# Nanobody swaps against a sigma-70 domain protein

The target, an RNA polymerase sigma-70 domain-containing protein from Alphaproteobacteria: MLMIALKNLDERERRILTQRRLVDDPLTLDELSKSFGISRERVRQVEVRAFEKLRKVVKNINYKSKNVNQ

The starting binder, a 120-residue nanobody: EVQLVESGGGLVQPGGSLTLSCAASGSTSSIYSTAWYRQAPGKKRELVAEIESGGSKIYMDSVKGRFTISRDNAKNSVYLQMNSLRAEDTAVYYCAAPVIIGAFRLKRHWGQGTLVTVSS

The two are predicted to dock like this:
């Protein structure tokens, strides 16, 4: 599930999403800003975008699974 | 369960080199990535370098061109080659790895740390 959902993300999206939303001790916006050389605001925007892409993929997987069983 | 053991720290002169090792044991197939962090006295811990299971690497700006992260999958080990060391590189270096524990859940595991001192 996780590796499939991450397939359509680029490296920046994947790293920010995993380090901000998926791990039990998230990195701060400042830490990721330093790592990628982009503003804190840009990190937050990428995080939100990457999370929405994840939600779409999960929703599509669940829809297909439910329809197959009907 | 995953365990991480760092080694390779020590005392080195400015301009010198060290290689740090992070040996992983246990359920290592679930490791998503491996990273090196460092913490100098009185400072916050900072990410130094990270390598994902797919081979993608990142570095903090101050170490680019001097440090190289690499992986040996046969030995379940990740390495940090540190060249052109400076006094400001003095810190305890920690290996850390997020491990997949659920569909959308990672748990970061930490090693014990290895001290690197750069001093004449």
């Amino acid at each position: 599930m996780l590796m499939i959902a991450l397939k359509n993300l680029d490296e920046r999206e994947r790293r920010i999403l995993t380090q901000r939303r998926l791990v039990d001790d998230p990195l701060t916006l400042d830490e990721l800003s330093k790592s990628f050389g982009i503003s804190r605001e840009r990190v937050r925007q990428v995080e939100v975008r990457a999370f929405e892409k994840l939600r779409k993929v999960v929703k599509n997987i669940n829809y297909k699974s439910k329809n197959v069983n009907q | 369960e995953v365990q991480l053991v760092e080694s390779g720290g020590g005392l080195v002169q400015p301009g010198g080199s060290l290689t740090l090792s992070c040996a992983a044991s246990g359920s290592t197939s679930s490791i998503y990535s491996t990273a090196w962090y460092r913490q100098a006295p009185g400072k916050k811990r900072e990410l130094v370098a990270e390598i994902e299971s797919g081979g993608s690497k990142i570095y903090m700006d101050s170490v680019k061109g001097r440090f190289t992260i690499s992986r040996d999958n046969a030995k379940n080990s990740v390495y940090l080659q540190m060249n052109s060391l400076r006094a400001e590189d003095t810190a305890v270096y920690y290996c850390a790895a997020p491990v997949i524990i659920g569909a959308f859940r990672l748990k970061r595991h930490w090693g014990q740390g290895t001290l690197v001192t750069v001093s004449s």

Numbering is sequential along each chain, with no antibody scheme. On the target, the site has a nonpolar patch around M1, L2, M3 and L6, a helix presenting E11, R14, R15, T18 and Q19, and a loop carrying L22, V23, D24 and D25. The binder's CDR1 and CDR3 cover the patch, CDR2 faces the helix, and CDR3 also follows the loop. All structures and binding outcomes here are predicted, not measured.

1. The binder takes three CDR3 swaps: A103R, L106S and K107R. A103 grazes target M1 and L2, L106 rests on target T18, L22 and V23, and K107 forms a salt bridge with target D24. With these swaps, the binder is predicted to bind less tightly, so the start remains the working design. No reliable pose emerges. Losing leucine's nonpolar bulk is a plausible cause, but the three effects cannot be separated.

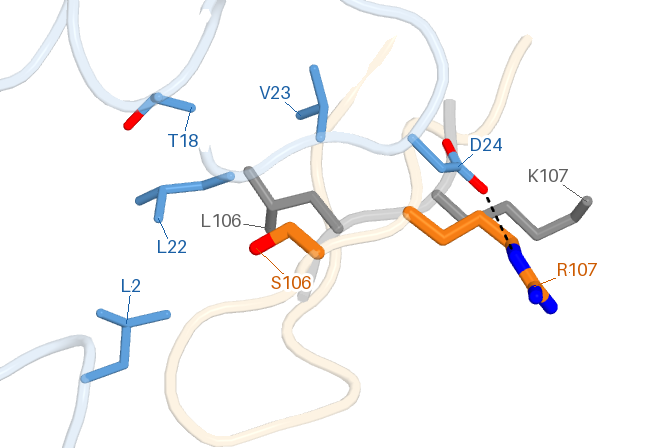
L106S and K107R, with old side chains in gray, new ones in orange, and target L2, T18, L22, V23 and D24 in blue. In every panel, a dashed line is a polar contact in that particular model; some don't hold up in repeat predictions, and the text doesn't count them.

2. Y32L replaces a CDR1 tyrosine lying against target M3, L6, R14 and T18. Carrying it, the binder is expected to attach less firmly. The leucine keeps only M3 and L6, which suggests it is too short to span both patch and helix.

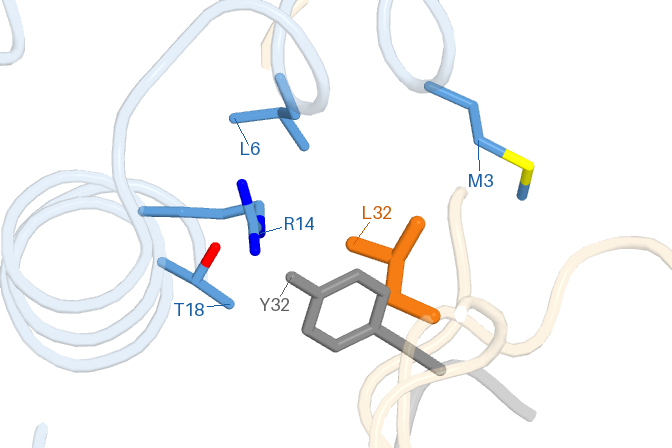
Y32L beside target M3, L6, R14 and T18.

3. R108N changes a CDR3 arginine that hydrogen-bonds to target Q19, lies against V23 and pairs with D25. The computed outcome for binding is a decline. The variant has no dependable placement, perhaps because asparagine lacks the reach and charge to tie helix and loop together.

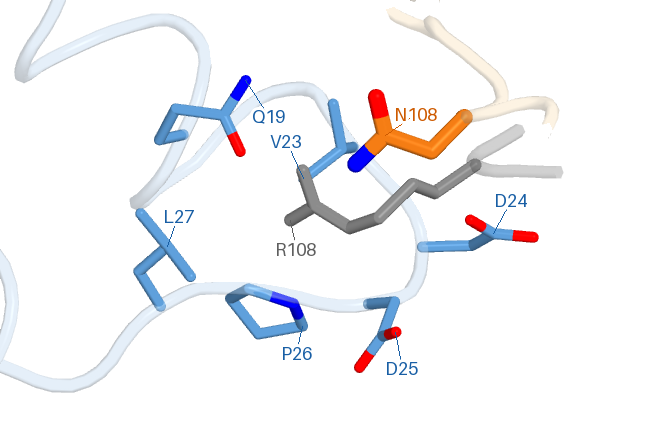
R108N with target Q19 and the loop from V23 to L27.

4. K57N alters a CDR2 lysine that only brushes target E11 and R15. With it, the modelled binder appears to bind less tightly. N57 makes no lasting contact, and neighboring S56 loses a hydrogen bond to target R15, so the cost may be indirect.

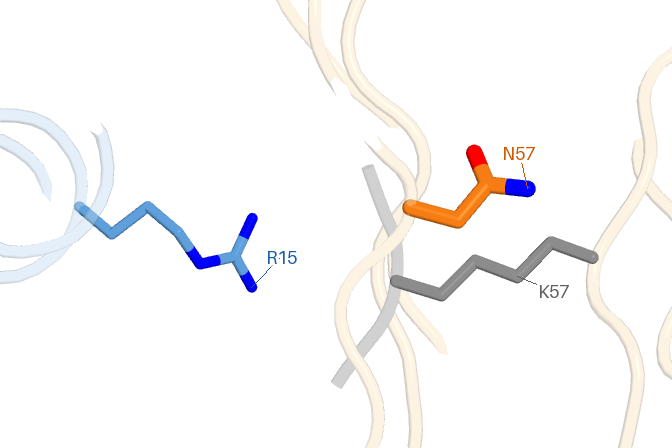
K57N near target R15.

5. P98L replaces a CDR3 proline in marginal contact with target Q19 and V23. Carrying it, the binder is predicted to attach more firmly, and this becomes the working design. L98 itself only skims the target, but the framework gains polar links: Y37 to target Q19, K44 to target D30, and the L47 backbone to target S35. Some CDR3 contacts with target D24 go. Removing the rigid proline may let the binder settle differently.

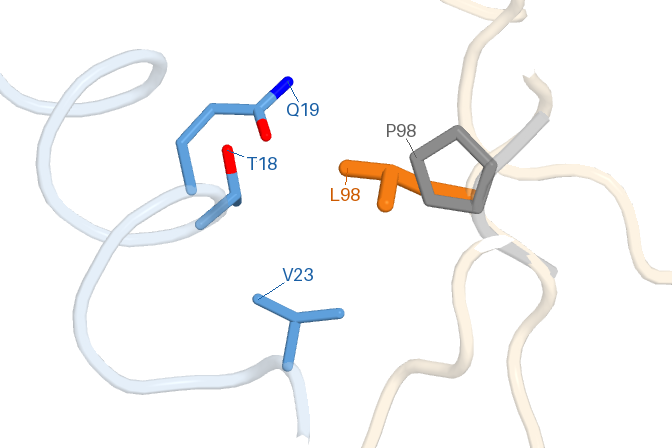
P98L facing target T18, Q19 and V23.

6. I58G removes a CDR2 side chain that sits against target E11, R15 and F36. The predicted outcome is improved binding, and the swap is kept. G58 hardly reaches the target, while binder L47 now rests on target S35 and binder L98 on target T18. A branched, nonpolar isoleucine may fit poorly beside these charged residues, though the contacts do not settle the reason.

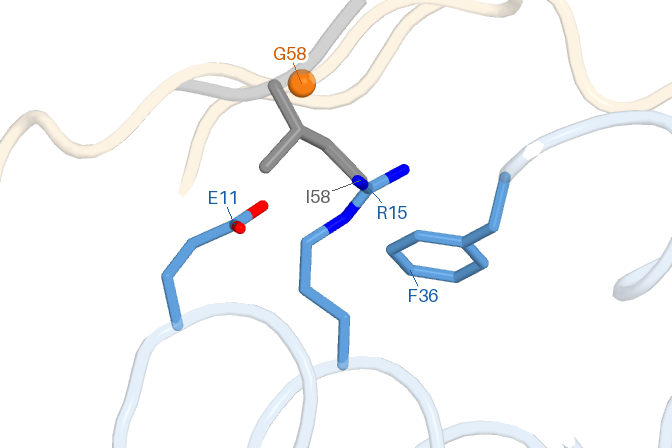
I58G beside target E11, R15 and F36.

7. K57Q in CDR2 comes with F104L and K107T in CDR3. K57 grazes target E11, F104 covers target M1, L2, A5, L54 and V58, and K107 by now only brushes target V23 and D24. With all three, the binder is predicted to bind more tightly, and they enter the working design. Q57 stays peripheral and L104 keeps only M1 and L2. T107 hydrogen-bonds to target D24, and binder L106 regains its backbone bond to that residue. A better hold on the loop may outweigh the smaller nonpolar footprint, but no single swap can be credited.

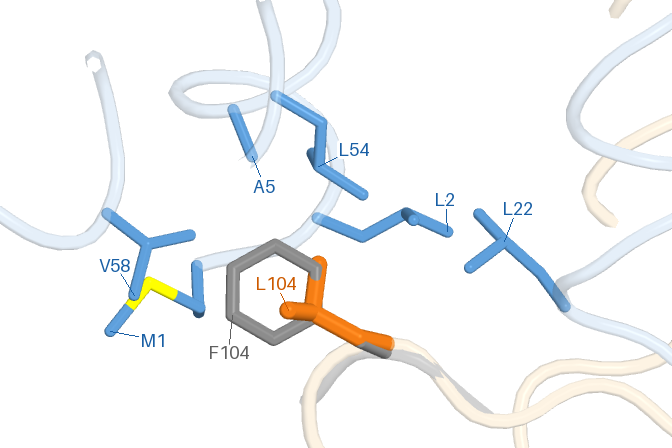
F104L among target M1, L2, A5, L22, L54 and V58.

8. E50Q neutralizes a CDR2 glutamate that forms a salt bridge with target R15 and a hydrogen bond with Q19. Carrying it, the binder is expected to hold less firmly. Q50 still leans on R15 but loses both polar links. Since the two side chains are nearly the same size, the negative charge is probably what matters.

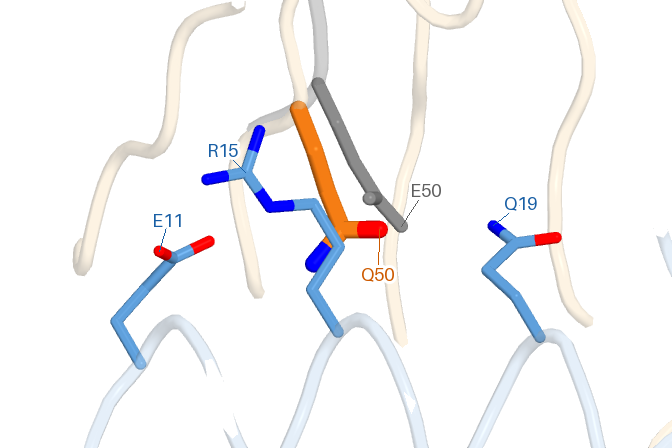
E50Q with target E11, R15 and Q19.

9. G58R puts a long, positive side chain where the binder's glycine scarcely meets target E11 and R15. Computed binding is essentially unchanged, and G58 stays. R58 lies against target R15 and F36 but brings like charges together, so added packing and repulsion may cancel. Small size alone does not seem to explain glycine's advantage over isoleucine.

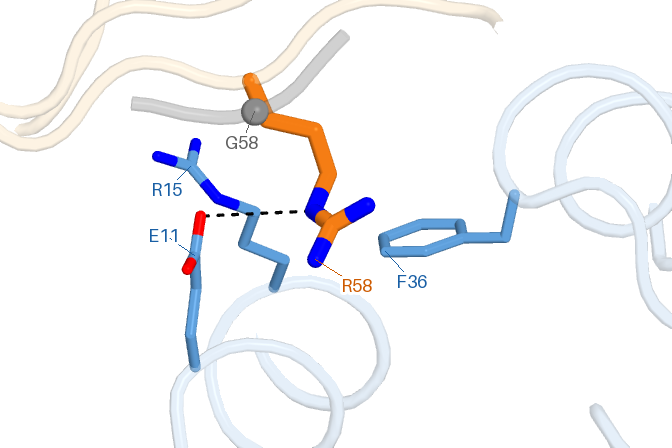
G58R beside target E11, R15 and F36.

10. Y32F in CDR1 comes with L98I and R105W in CDR3. Y32 contacts target L2, M3, L6 and T18, L98 rests on target T18 and V23, and R105 grazes target L22. With these swaps, the modelled binder appears to bind far less tightly. F32 trades target L2 for R14, I98 loses T18, and W105 adds little. Binder E50 also loses its hydrogen bond to target Q19. The missing hydroxyl or the altered branching could contribute, but neither is isolated here.

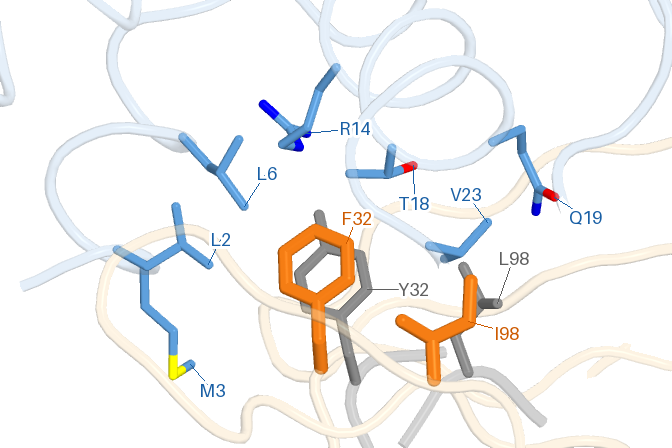
Y32F and L98I with target L2, M3, L6, R14, T18, Q19 and V23.

11. T107P replaces the CDR3 threonine that hydrogen-bonds to target D24. Carrying it, the binder is predicted to attach far less firmly, and no trustworthy pose is found. Proline removes both the hydroxyl and the backbone NH, and its ring probably distorts the stretch that pairs with the target loop.

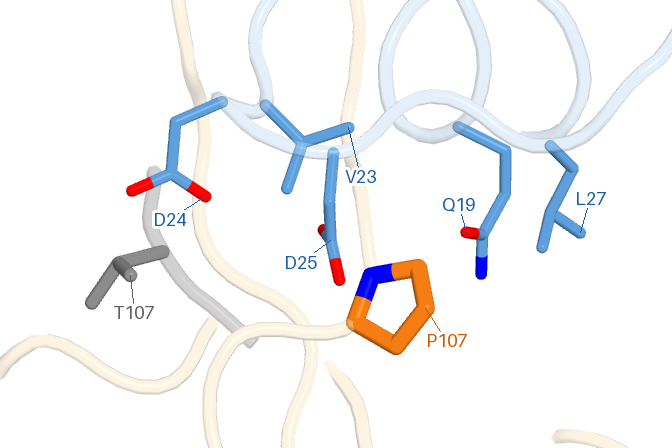
T107P laid onto the working design's pose, near target Q19, V23, D24, D25 and L27.

12. Q57I is combined with two reversions, L104F and T107K. Binder Q57 skims target E11, L104 touches target M1 and L2, and T107 bonds to target D24. The computed outcome for binding is a decline. I57 stays marginal, F104 recovers target A5, L54 and V58, and K107 loses the hydrogen bond. This fits the idea that the D24 bond matters more than wider nonpolar coverage, although the swaps again come as a group.

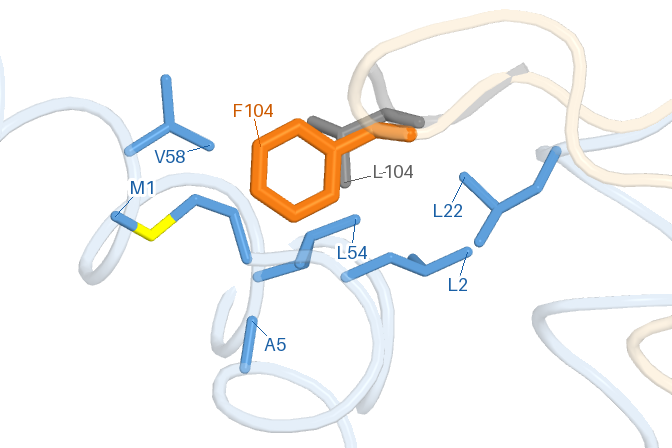
L104F among target M1, L2, A5, L22, L54 and V58.

13. S53F enlarges a CDR2 serine that just reaches target M3. With it, the binder is predicted to bind about as tightly, and S53 stays. The ring settles on M3, while binder S56 loses its hydrogen bond to target R14. The changes may offset each other, or both may matter little.

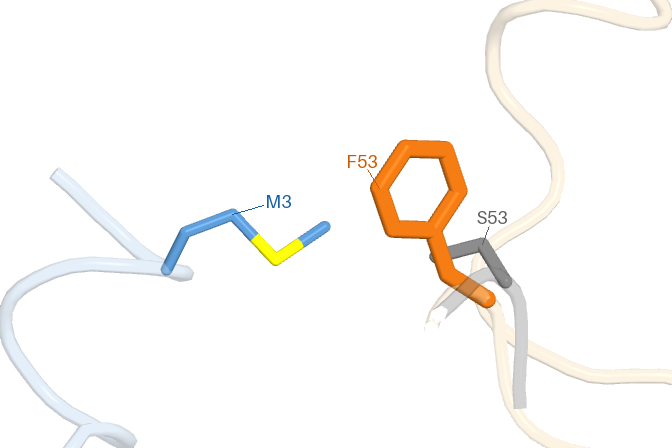
S53F next to target M3.

14. L106M changes the CDR3 leucine nestled against target T18, L22 and V23, whose backbone bonds to those of L22 and D24. Carrying it, the binder is expected to attach less firmly. M106 keeps the backbone bonds but loses V23, suggesting that leucine's forked tip fills this spot better than a flexible, unbranched chain.

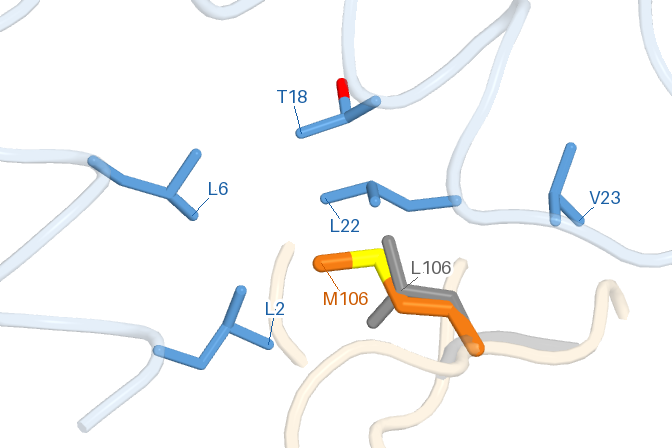
L106M with target L2, L6, T18, L22 and V23.

15. The binder takes G58S, L104I and R108I. G58 grazes target E11 and R15, and L104 touches target M1 and L2. R108 lies across target V23 and L27 and hydrogen-bonds to Q19 and the D25 backbone. The predicted outcome is a steep decline in binding, with no reliable pose. Isoleucine cannot make arginine's side-chain bonds, and trial 3 makes that swap a likely cause, but the other two may contribute.

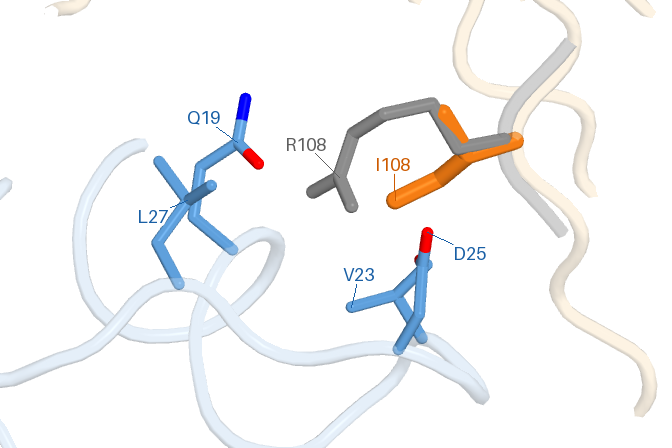
R108I laid onto the working design's pose, near target Q19, V23, D25 and L27.

16. S53I puts a branched, nonpolar residue in place of the binder serine that brushes target M3. With it, the modelled binder appears to bind about as tightly, and the swap is not kept. Like phenylalanine, I53 rests on M3 while the bond from binder S56 to target R14 disappears. Extra packing here seems to bring no net gain.

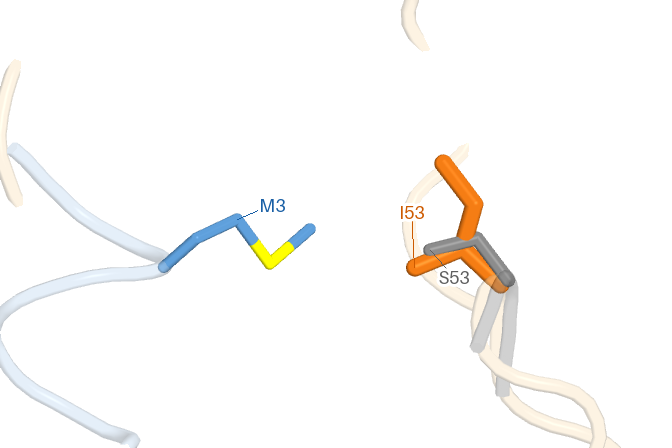
S53I next to target M3.

17. S53T, R105Y and L106I come together. Binder S53 and R105 lightly touch target M3 and L22 respectively, while L106 sits on target T18, L22 and V23. Carrying these swaps, the binder is predicted to attach far less firmly. T53 and Y105 remain marginal, and I106 keeps leucine's contacts and adds target L2. Binder L98 loses target V23, and binder S56 its bond to target R14. These modest changes do not explain so large a drop.

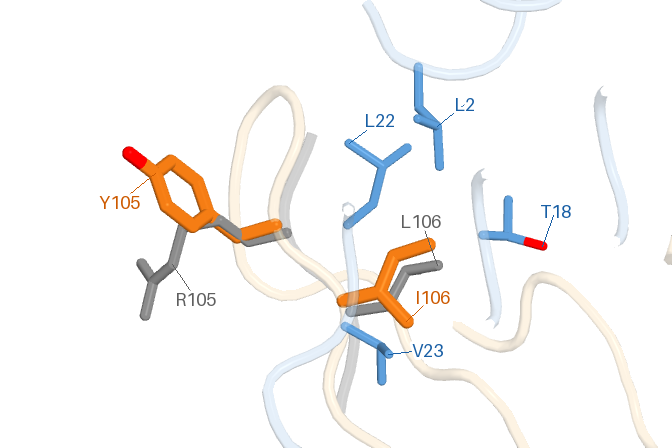
L106I and R105Y with target L2, T18, L22 and V23.

18. L98I, now alone, changes the CDR3 leucine resting on target T18 and V23. The computed outcome for binding is a decline. I98 loses both contacts and merely grazes target Q19. Branching closer to the backbone probably keeps it from filling the space that leucine reaches.

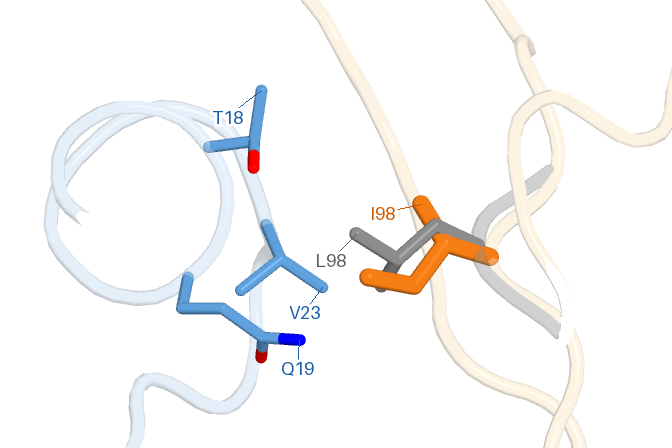
L98I facing target T18, Q19 and V23.

The best design overall is the working design from trial 7. It carries K57Q, I58G, P98L, F104L and K107T, has a confidently modelled interface, and is predicted to bind far better than the start.

Its sequence: EVQLVESGGGLVQPGGSLTLSCAASGSTSSIYSTAWYRQAPGKKRELVAEIESGGSQGYMDSVKGRFTISRDNAKNSVYLQMNSLRAEDTAVYYCAALVIIGALRLTRHWGQGTLVTVSS

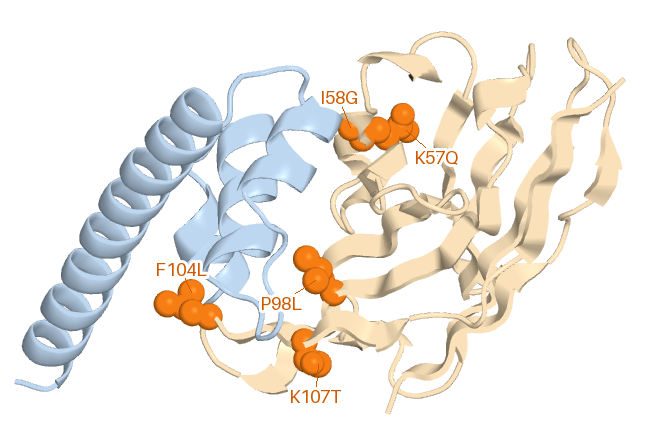
The final complex, with the target in pale blue, the binder in pale orange, and side chains that differ from the start as orange spheres.

The predictions favor a CDR3 fitted closely to the target's helix and loop. That means leucines at binder positions 98 and 106 against target T18 and V23, backbone pairing with target L22 and D24, and arginine at 108 reaching target Q19 and the D25 backbone. Binder T107, bonded to target D24, and L104, on target M1 and L2, are favored as a set with Q57. Outside CDR3, the predictions favor tyrosine at binder position 32 over the nonpolar patch and glutamate at 50 opposite target R15. Framework K44, R45 and E46 complement target D30, E31 and K34, though no trial tests them.

Binder position 53 tolerates larger nonpolar residues without predicted gain, and 58 does better with glycine or arginine than with isoleucine. The predictions argue against proline at 98 or 107, neutralizing E50, shortening Y32 or R108, and even the conservative-looking L98I and L106M.